# Substitutions in a nanobody designed against CutA

The target is the divalent-cation tolerance protein CutA from Hyphomicrobium.

Target sequence: MSTNDKPPSRDIEEEPATPAGDVVMIYATFPDRSAALALGRELVEQGLAGCINVLPAMTSIYVWKGETETAEEAVLIAKLSRQGADRAVAHIVANHPYETPAVLVVPVVGGSSDYLNWVVGGTRP

Starting nanobody, numbered sequentially along the chain: QVQLQESGGGLVQAGGSLRLSCAVSGITFSDLIMYWYRQAPGKQRELVAIIGTSGKTIYADSAKGRFTISRDNTKNTVYLQMDNLKPEDTAVYYCNAKRRRRRYWGQGTQVTVSS

Folding the sequences together gives this model.
């Protein structure tokens, strides 16, 4: 019920809870906030994600060609229906400024049902 | 020692075209992610376009369909082709490069679009 107290339905049926397995998060790293935001906006506008979050700064540490390297990066988190995951990954990879970007699909094992429903509804079939 | 030198700015009538260039020296160009930003008077600097090391591109909404970023690794140069220019595209345009932790900025080139 909204705070505006809309008229009740004669048939009060709750939507079934979206199973958590119907939602995934994509974790993807970017060279900076600007790149993550630009591509993240495309995901939402094209219905490839229900929403995105950008964490504007992180430090990455990894071994590359035998040397430990440090980079300053940003993180894109996208939330979307599992059905749409392959399309979203493909879009991110195709447009990513890195040749081999980190793009991981993480299963959602639980959450609030209204939020999970909202995420699935925002992701095109 | 790293230098980014923009060129190609100027005055153009609305509907016209300009091509900006940014020549890079003092660093391995093929390792760089290259950016164009712009800043109009009284406004915050904003992203225009990005081109990655493999040539994949990202555009801000304001640039999509009108601007094209490209790179020539043999000339150590990134380009911004600007078509169908509008007065609201008037700004100083900045070339920017990123490698790991480091960013490098050019000094900017003025683009003025008259109505």
């Amino acid at each position: 019920m909204s705070t505006n107290d809309k008229p009740p339905s004669r048939d009060i049926e709750e939507e079934p809870a979206t199973p958590a397995g119907d939602v995934v998060m994509i974790y993807a790293t970017f060279p900076d906030r600007s790149a993550a935001l630009a591509l993240g906006r495309e995901l939402v506008e094209q219905g490839l994600a229900g929403c995105i979050n950008v964490l504007p700064a992180m430090t990455s540490i990894y071994v590359w060609k035998g040397e430990t390297e440090t980079a300053e990066e940003a993180v894109l988190i996208a939330k979307l229906s599992r059905q749409g995951a392959d399309r979203a990954v493909a879009h991110i990879v195709a447009n990513h400024p890195y040749e081999t970007p980190a793009v991981l699909v993480v299963p959602v094992v639980g959450g609030s049902s209204d939020y999970l429903n909202w995420v699935v509804g925002g992701t095109r079939p | 020692q790293v230098q980014l030198q923009e060129s190609g700015g100027g005055l153009v009538q609305a509907g016209g075209s300009l091509r900006l260039s940014c020549a890079v020296s003092g660093i391995t160009f093929s390792d760089l992610i290259m950016y164009w930003y712009r800043q109009a008077p009284g406004k915050q600097r904003e992203l225009v376009a990005i081109i990655g090391t493999s040539g994949k591109t990202i555009y801000a909404d304001s640039a999509k369909g009108r601007f094209t970023i490209s790179r020539d690794n043999t000339k150590n140069t990134v380009y911004l082709q600007m078509d169908n220019l509008k007065p609201e595209d008037t700004a100083v345009y900045y070339c920017n490069a990123k490698r790991r932790r480091r960013r490098y900025w050019g000094q900017g080139t003025q683009v003025t679009v008259s109505s």

All structures here are computer models, and the binding effects are predicted from them rather than measured.

## 1. S54→R and R100→N

The binder's S54, in CDR2, rests against target E99. In CDR3, R100 hydrogen-bonds to target Y62 and forms a salt bridge with E69.

Predicted binding worsens with this pair, so the starting design remains the parent sequence. The candidate has no reliable pose to inspect. Arginine may crowd position 54, or asparagine may be too short and polar for position 100, but the two effects can't be separated.

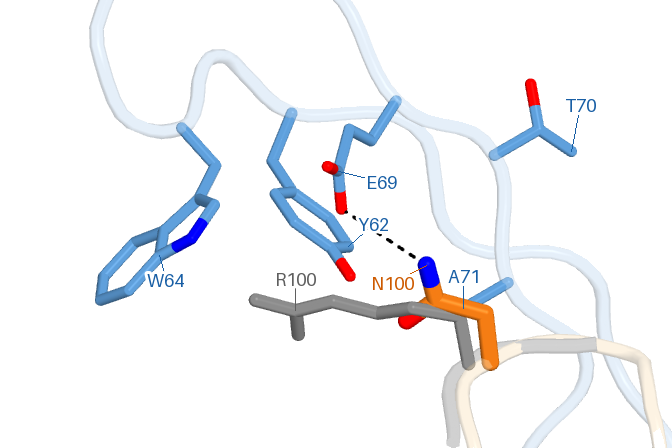
R100→N near target Y62 and E69, with the old side chain in gray, the new one in orange and target residues in blue. The close-ups each come from a single predicted structure, whose polar contacts are dashed; the text follows the consensus of the predictions, so the two can differ.

## 2. K98→Q

K98, in the binder's CDR3, lies against target P31 and hydrogen-bonds to the backbone of P31 and E72.

The binder bearing K98→Q is predicted to stick far worse than the parent sequence, and its placement is uncertain. Glutamine is shorter and neutral, so it probably can't replace a charged amine reaching two backbone carbonyls.

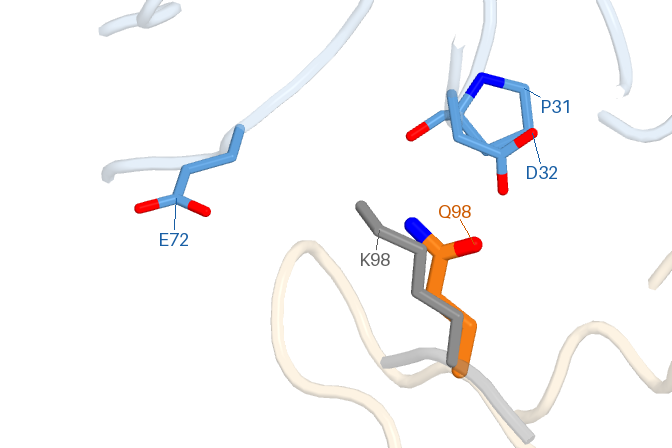
K98→Q laid onto the parent's pose, with target P31, D32 and E72.

## 3. I33→G

The binder's I33, in CDR1, packs against target loop residues P31, P97 and Y98.

Owing to I33→G, the modelled complex weakens sharply, and no dependable pose emerges. Removing the side chain likely leaves a gap among those three rings and may also loosen the binder's backbone.

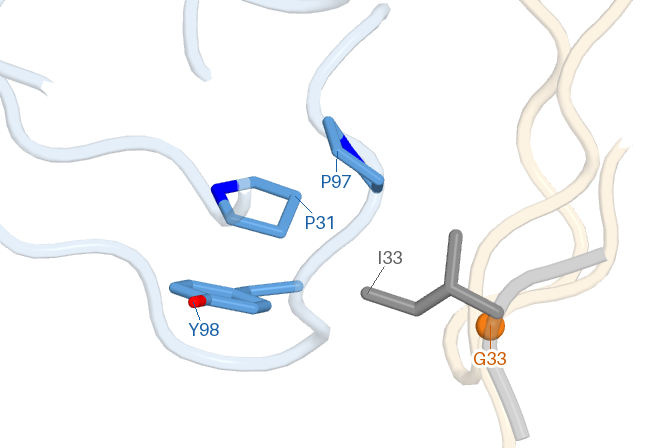
I33→G beside target P31, P97 and Y98.

## 4. I58→D

I58, in the binder's CDR2, contacts the target's helical A38 and L39, along with P97.

I58→D is worth a look because it badly impairs predicted binding. The model can't place this candidate with confidence. A plausible reason is that a carboxylate gives up water here and finds only nonpolar groups in return.

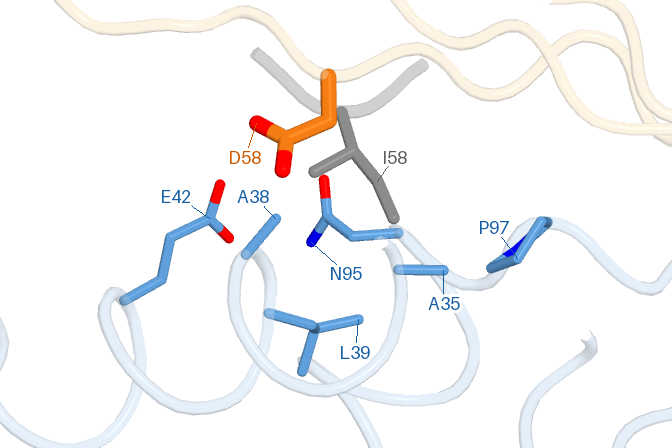
I58→D near target A38, L39 and P97.

## 5. I58→L

This candidate changes the same binder isoleucine, which sits on target A38, L39 and P97.

Introduce I58→L and you get an improvement in predicted binding, making this the new parent sequence. Leucine touches the same three residues, so the contacts alone don't explain the gain. Its branch point lies farther from the backbone, which may suit the shape of the patch.

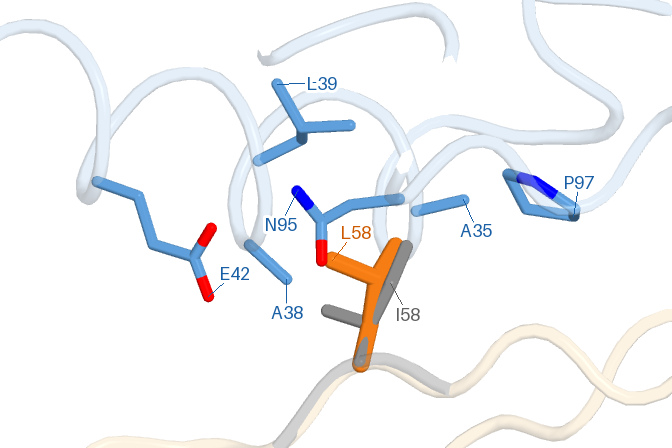
I58→L near target A38, L39 and P97.

## 6. Y35→N and G52→V

The binder's Y35, in CDR1, both packs against and hydrogen-bonds to target D32. G52, in CDR2, only grazes target P97.

Computed binding falls steeply with these substitutions, and there is no trustworthy pose. Asparagine may fall short of D32, and valine may not fit where glycine did. Either or both could be responsible.

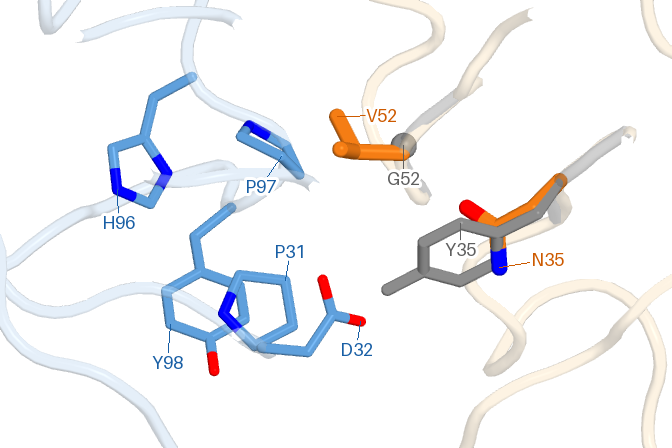
G52→V and Y35→N laid onto the parent's pose, with target D32 and P97.

## 7. R100→L and R101→M

In the current parent's model, binder R100 lies along target E69 and pairs with its charge. Binder R101 covers T70, A71 and E72 on the same target strand.

The binder bearing both substitutions is expected to stick better than the parent sequence, and it takes over as parent. L100 still packs against E69, without the salt bridge, and M101 covers the same residues as R101 did. Nonpolar packing seems to serve this strand well, perhaps because it avoids stripping water from arginines. Neither substitution can be credited alone.

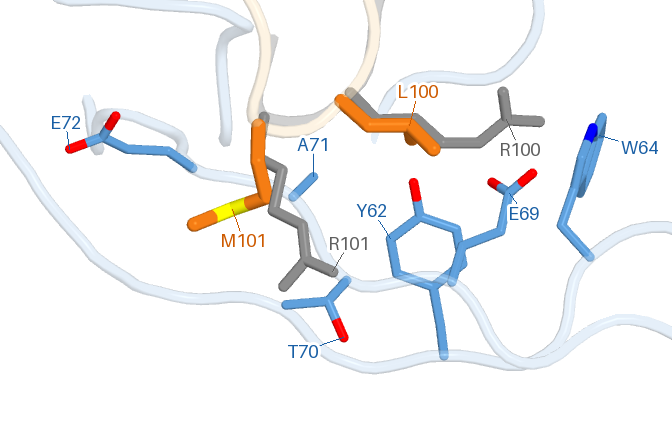
R100→L and R101→M along target E69, T70, A71 and E72.

## 8. L58→R

Binder L58 now contacts target A35 as well as A38, L39 and P97.

With L58→R, the complex is predicted to weaken greatly, and the pose becomes unreliable. Target E42 is nearby, but any attraction to it apparently can't make up for putting a long, charged side chain on a hydrophobic patch.

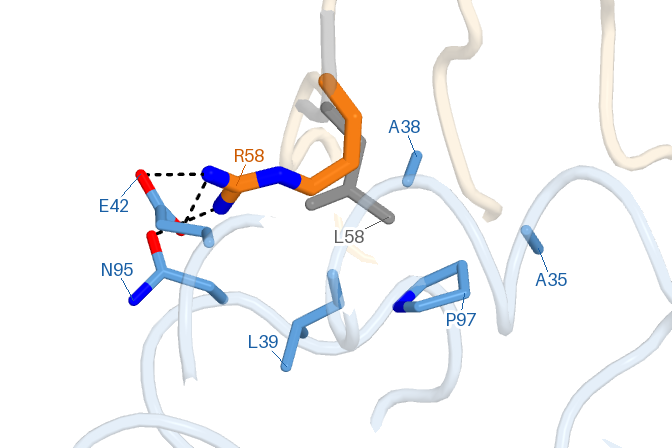
L58→R near target A35, A38, L39, E42 and P97.

## 9. I50→M

The binder's I50, in CDR2, rests on A35 in the target's helix.

I50→M is instructive because it severely impairs computed binding. Methionine keeps A35 and reaches P97, while binder S54 gains hydrogen bonds to the backbone of target H96 and P97. However, binder Y37 loses its hydrogen bond to target S34, and binder K56 loses those to the V93 and H96 backbone. The longer side chain seems to shift the interface, trading away more useful contacts than it adds.

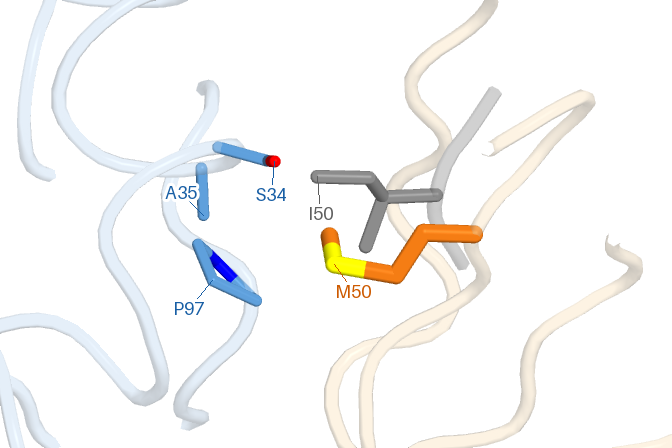
I50→M beside target S34, A35 and P97.

## 10. R103→S

R103, in the binder's CDR3, forms a salt bridge with target D32.

Put in R103→S and you get essentially no shift in predicted binding, so the parent sequence keeps its arginine. Serine makes no consistent contact with the target. The salt bridge evidently contributes little, possibly because water competes for both charges.

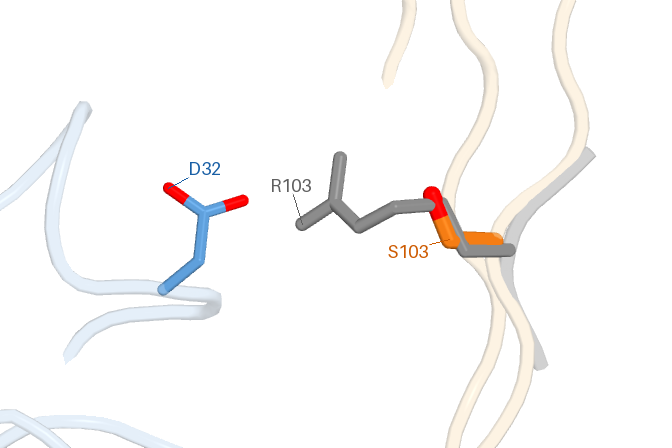
R103→S near target D32.

## 11. T53→F

In the parent's model, the binder's CDR2 residue T53 only brushes target P97.

Modelled binding worsens with T53→F. The new ring packs against target Y98, and binder R103 adds packing on target D32. These contacts don't explain the loss, though the bulky ring might strain CDR2.

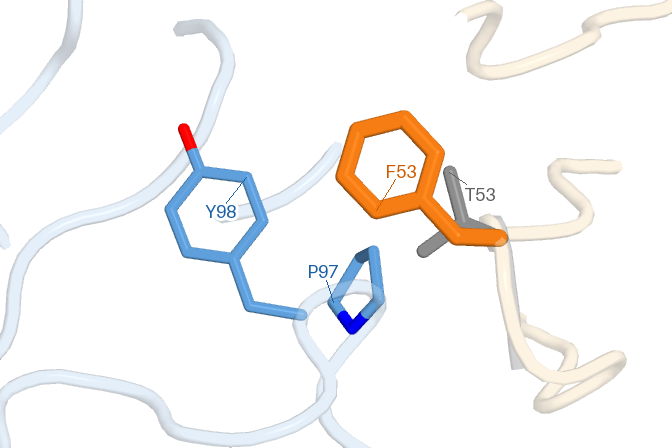
T53→F beside target P97 and Y98.

## 12. L58→Y

Here the substitution replaces the binder leucine that covers target A35, A38, L39 and P97.

The binder bearing L58→Y is predicted to hold on far less well than the parent sequence. Tyrosine keeps all but A35 and hydrogen-bonds to the target's N95 backbone. Binder T53 and S54 also gain hydrogen bonds to the target backbone, and binder I50 reaches target S34. But binder Y37 and L47 both lose S34, and K56 loses its bond to target V93. The ring is probably too large, pushing the binder out of position.

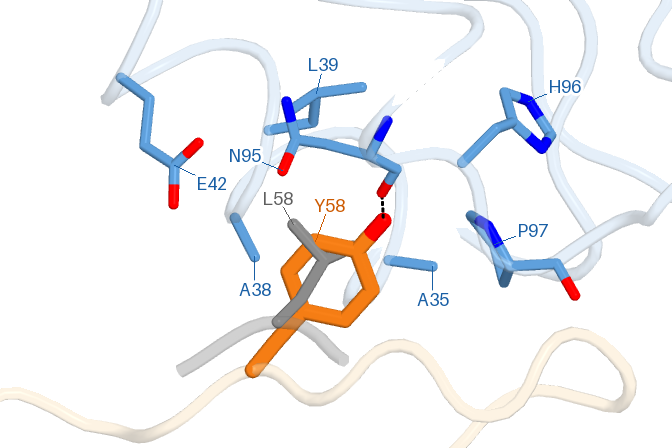
L58→Y near target A38, L39, N95 and P97.

## 13. L58→A

The starting point is again binder L58, packed on target A35, A38, L39 and P97.

Owing to L58→A, the computed complex becomes much weaker. Alanine leaves that patch and only skims target N95. Binder I33 loses target Y98, binder K98 loses its bond to the P31 backbone, and binder D61 comes near the like charge of target E42. Extra packing by binder K56 and R103 doesn't compensate. Being nonpolar appears insufficient here unless the side chain also fills the space.

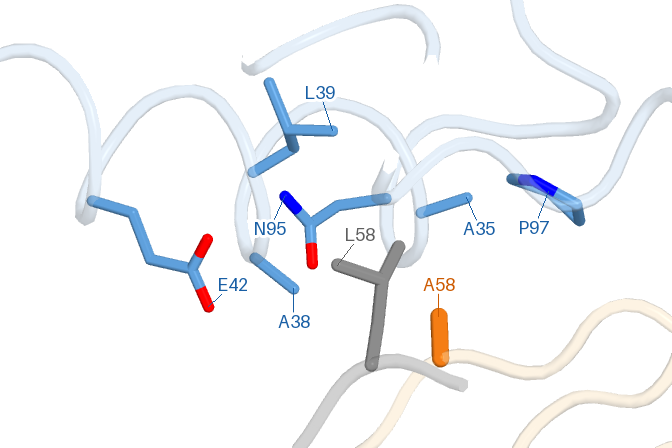
L58→A near target A38, L39, N95 and P97.

## 14. L100→F

The binder's L100 packs against target E69.

L100→F deserves attention because it reduces predicted binding. Phenylalanine touches target Y62 and A71 as well as E69, and binder R103 gains packing on target D32. The broader contact doesn't account for the decline, but a rigid ring may settle against the strand less easily than leucine.

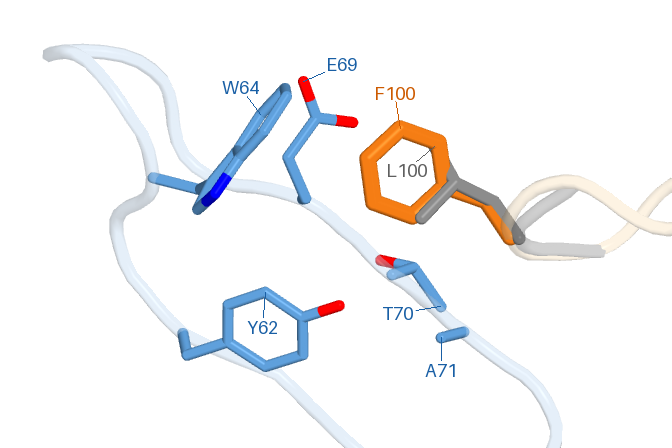
L100→F near target Y62, E69 and A71.

## 15. I33→L

Binder I33 still sits against target P31, P97 and Y98.

Introduce I33→L and predicted binding improves, giving a new parent sequence. Leucine keeps P31 and Y98, while binder K56 picks up packing on P97. Binder L100 also reaches target T70, although binder D61 moves near the like-charged target E42. Leucine may supply the bulk glycine lacked while letting neighboring residues settle better.

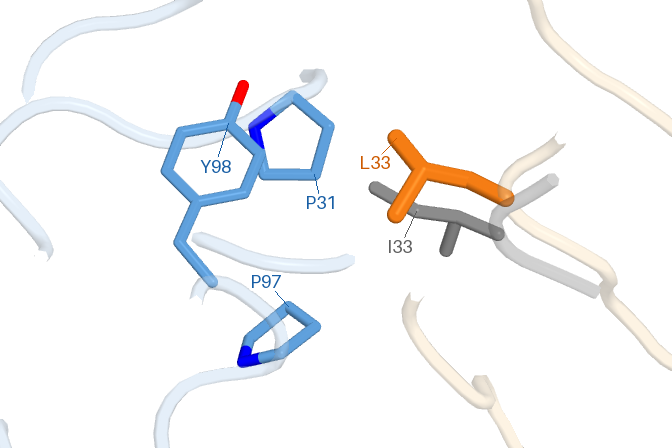
I33→L beside target P31, P97 and Y98.

## 16. S54→I and R103→M

Binder S54 touches target E99, and binder R103 has both packing and a salt bridge with target D32.

Binding is expected to worsen with this pair, and the parent sequence stays. I54 and M103 keep the respective packing contacts, but the salt bridge disappears and binder L100 loses target T70. Since R103→S was roughly neutral in an earlier parent, I54 is the more tempting suspect, though neither substitution is isolated.

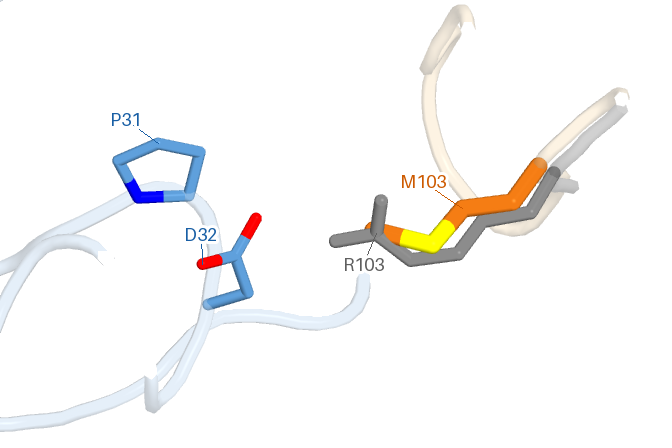
R103→M near target P31 and D32.

## What the predictions favor

The best design is candidate 15, carrying I33→L, I58→L, R100→L and R101→M. It has a confidently modelled interface and far better predicted binding than the start.

Final sequence: QVQLQESGGGLVQAGGSLRLSCAVSGITFSDLLMYWYRQAPGKQRELVAIIGTSGKTLYADSAKGRFTISRDNTKNTVYLQMDNLKPEDTAVYYCNAKRLMRRYWGQGTQVTVSS

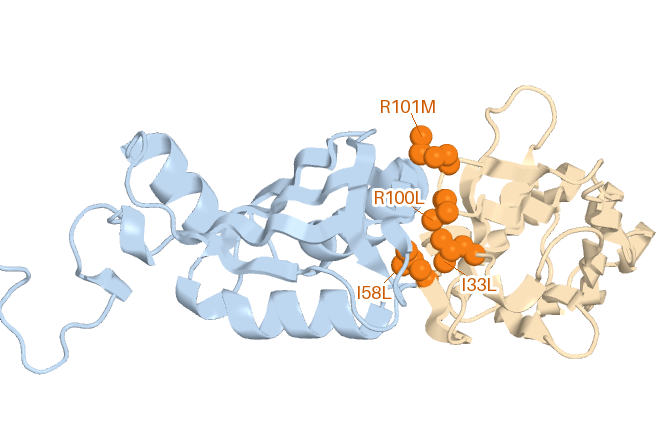
The final complex, with the target in pale blue, the binder in pale orange and the substituted side chains as orange spheres.

The predictions favor medium-sized aliphatic side chains on this target's nonpolar patches. Leucine does best of those tried at binder position 58, against target A35, A38, L39 and P97, and at position 33, against P31 and Y98. Isoleucine beats methionine at 50. The L100 and M101 pair suits the target's E69–E72 strand, where binder R99 supplies a salt bridge to E69 in the final model.

Among the binder's polar contacts, the models support keeping K98, which bonds to the target's E72 backbone. They also suggest preserving Y35 on target D32, Y37 on S34, and K56 on the backbone of V93, H96 and Y98, although none of those three is tested alone. The R103 salt bridge looks optional.

Avoid charge or a poor size match at binder position 58, glycine at 33, and phenylalanine at 53 or 100. On this target, the predictions reward a good fit more consistently than added contacts.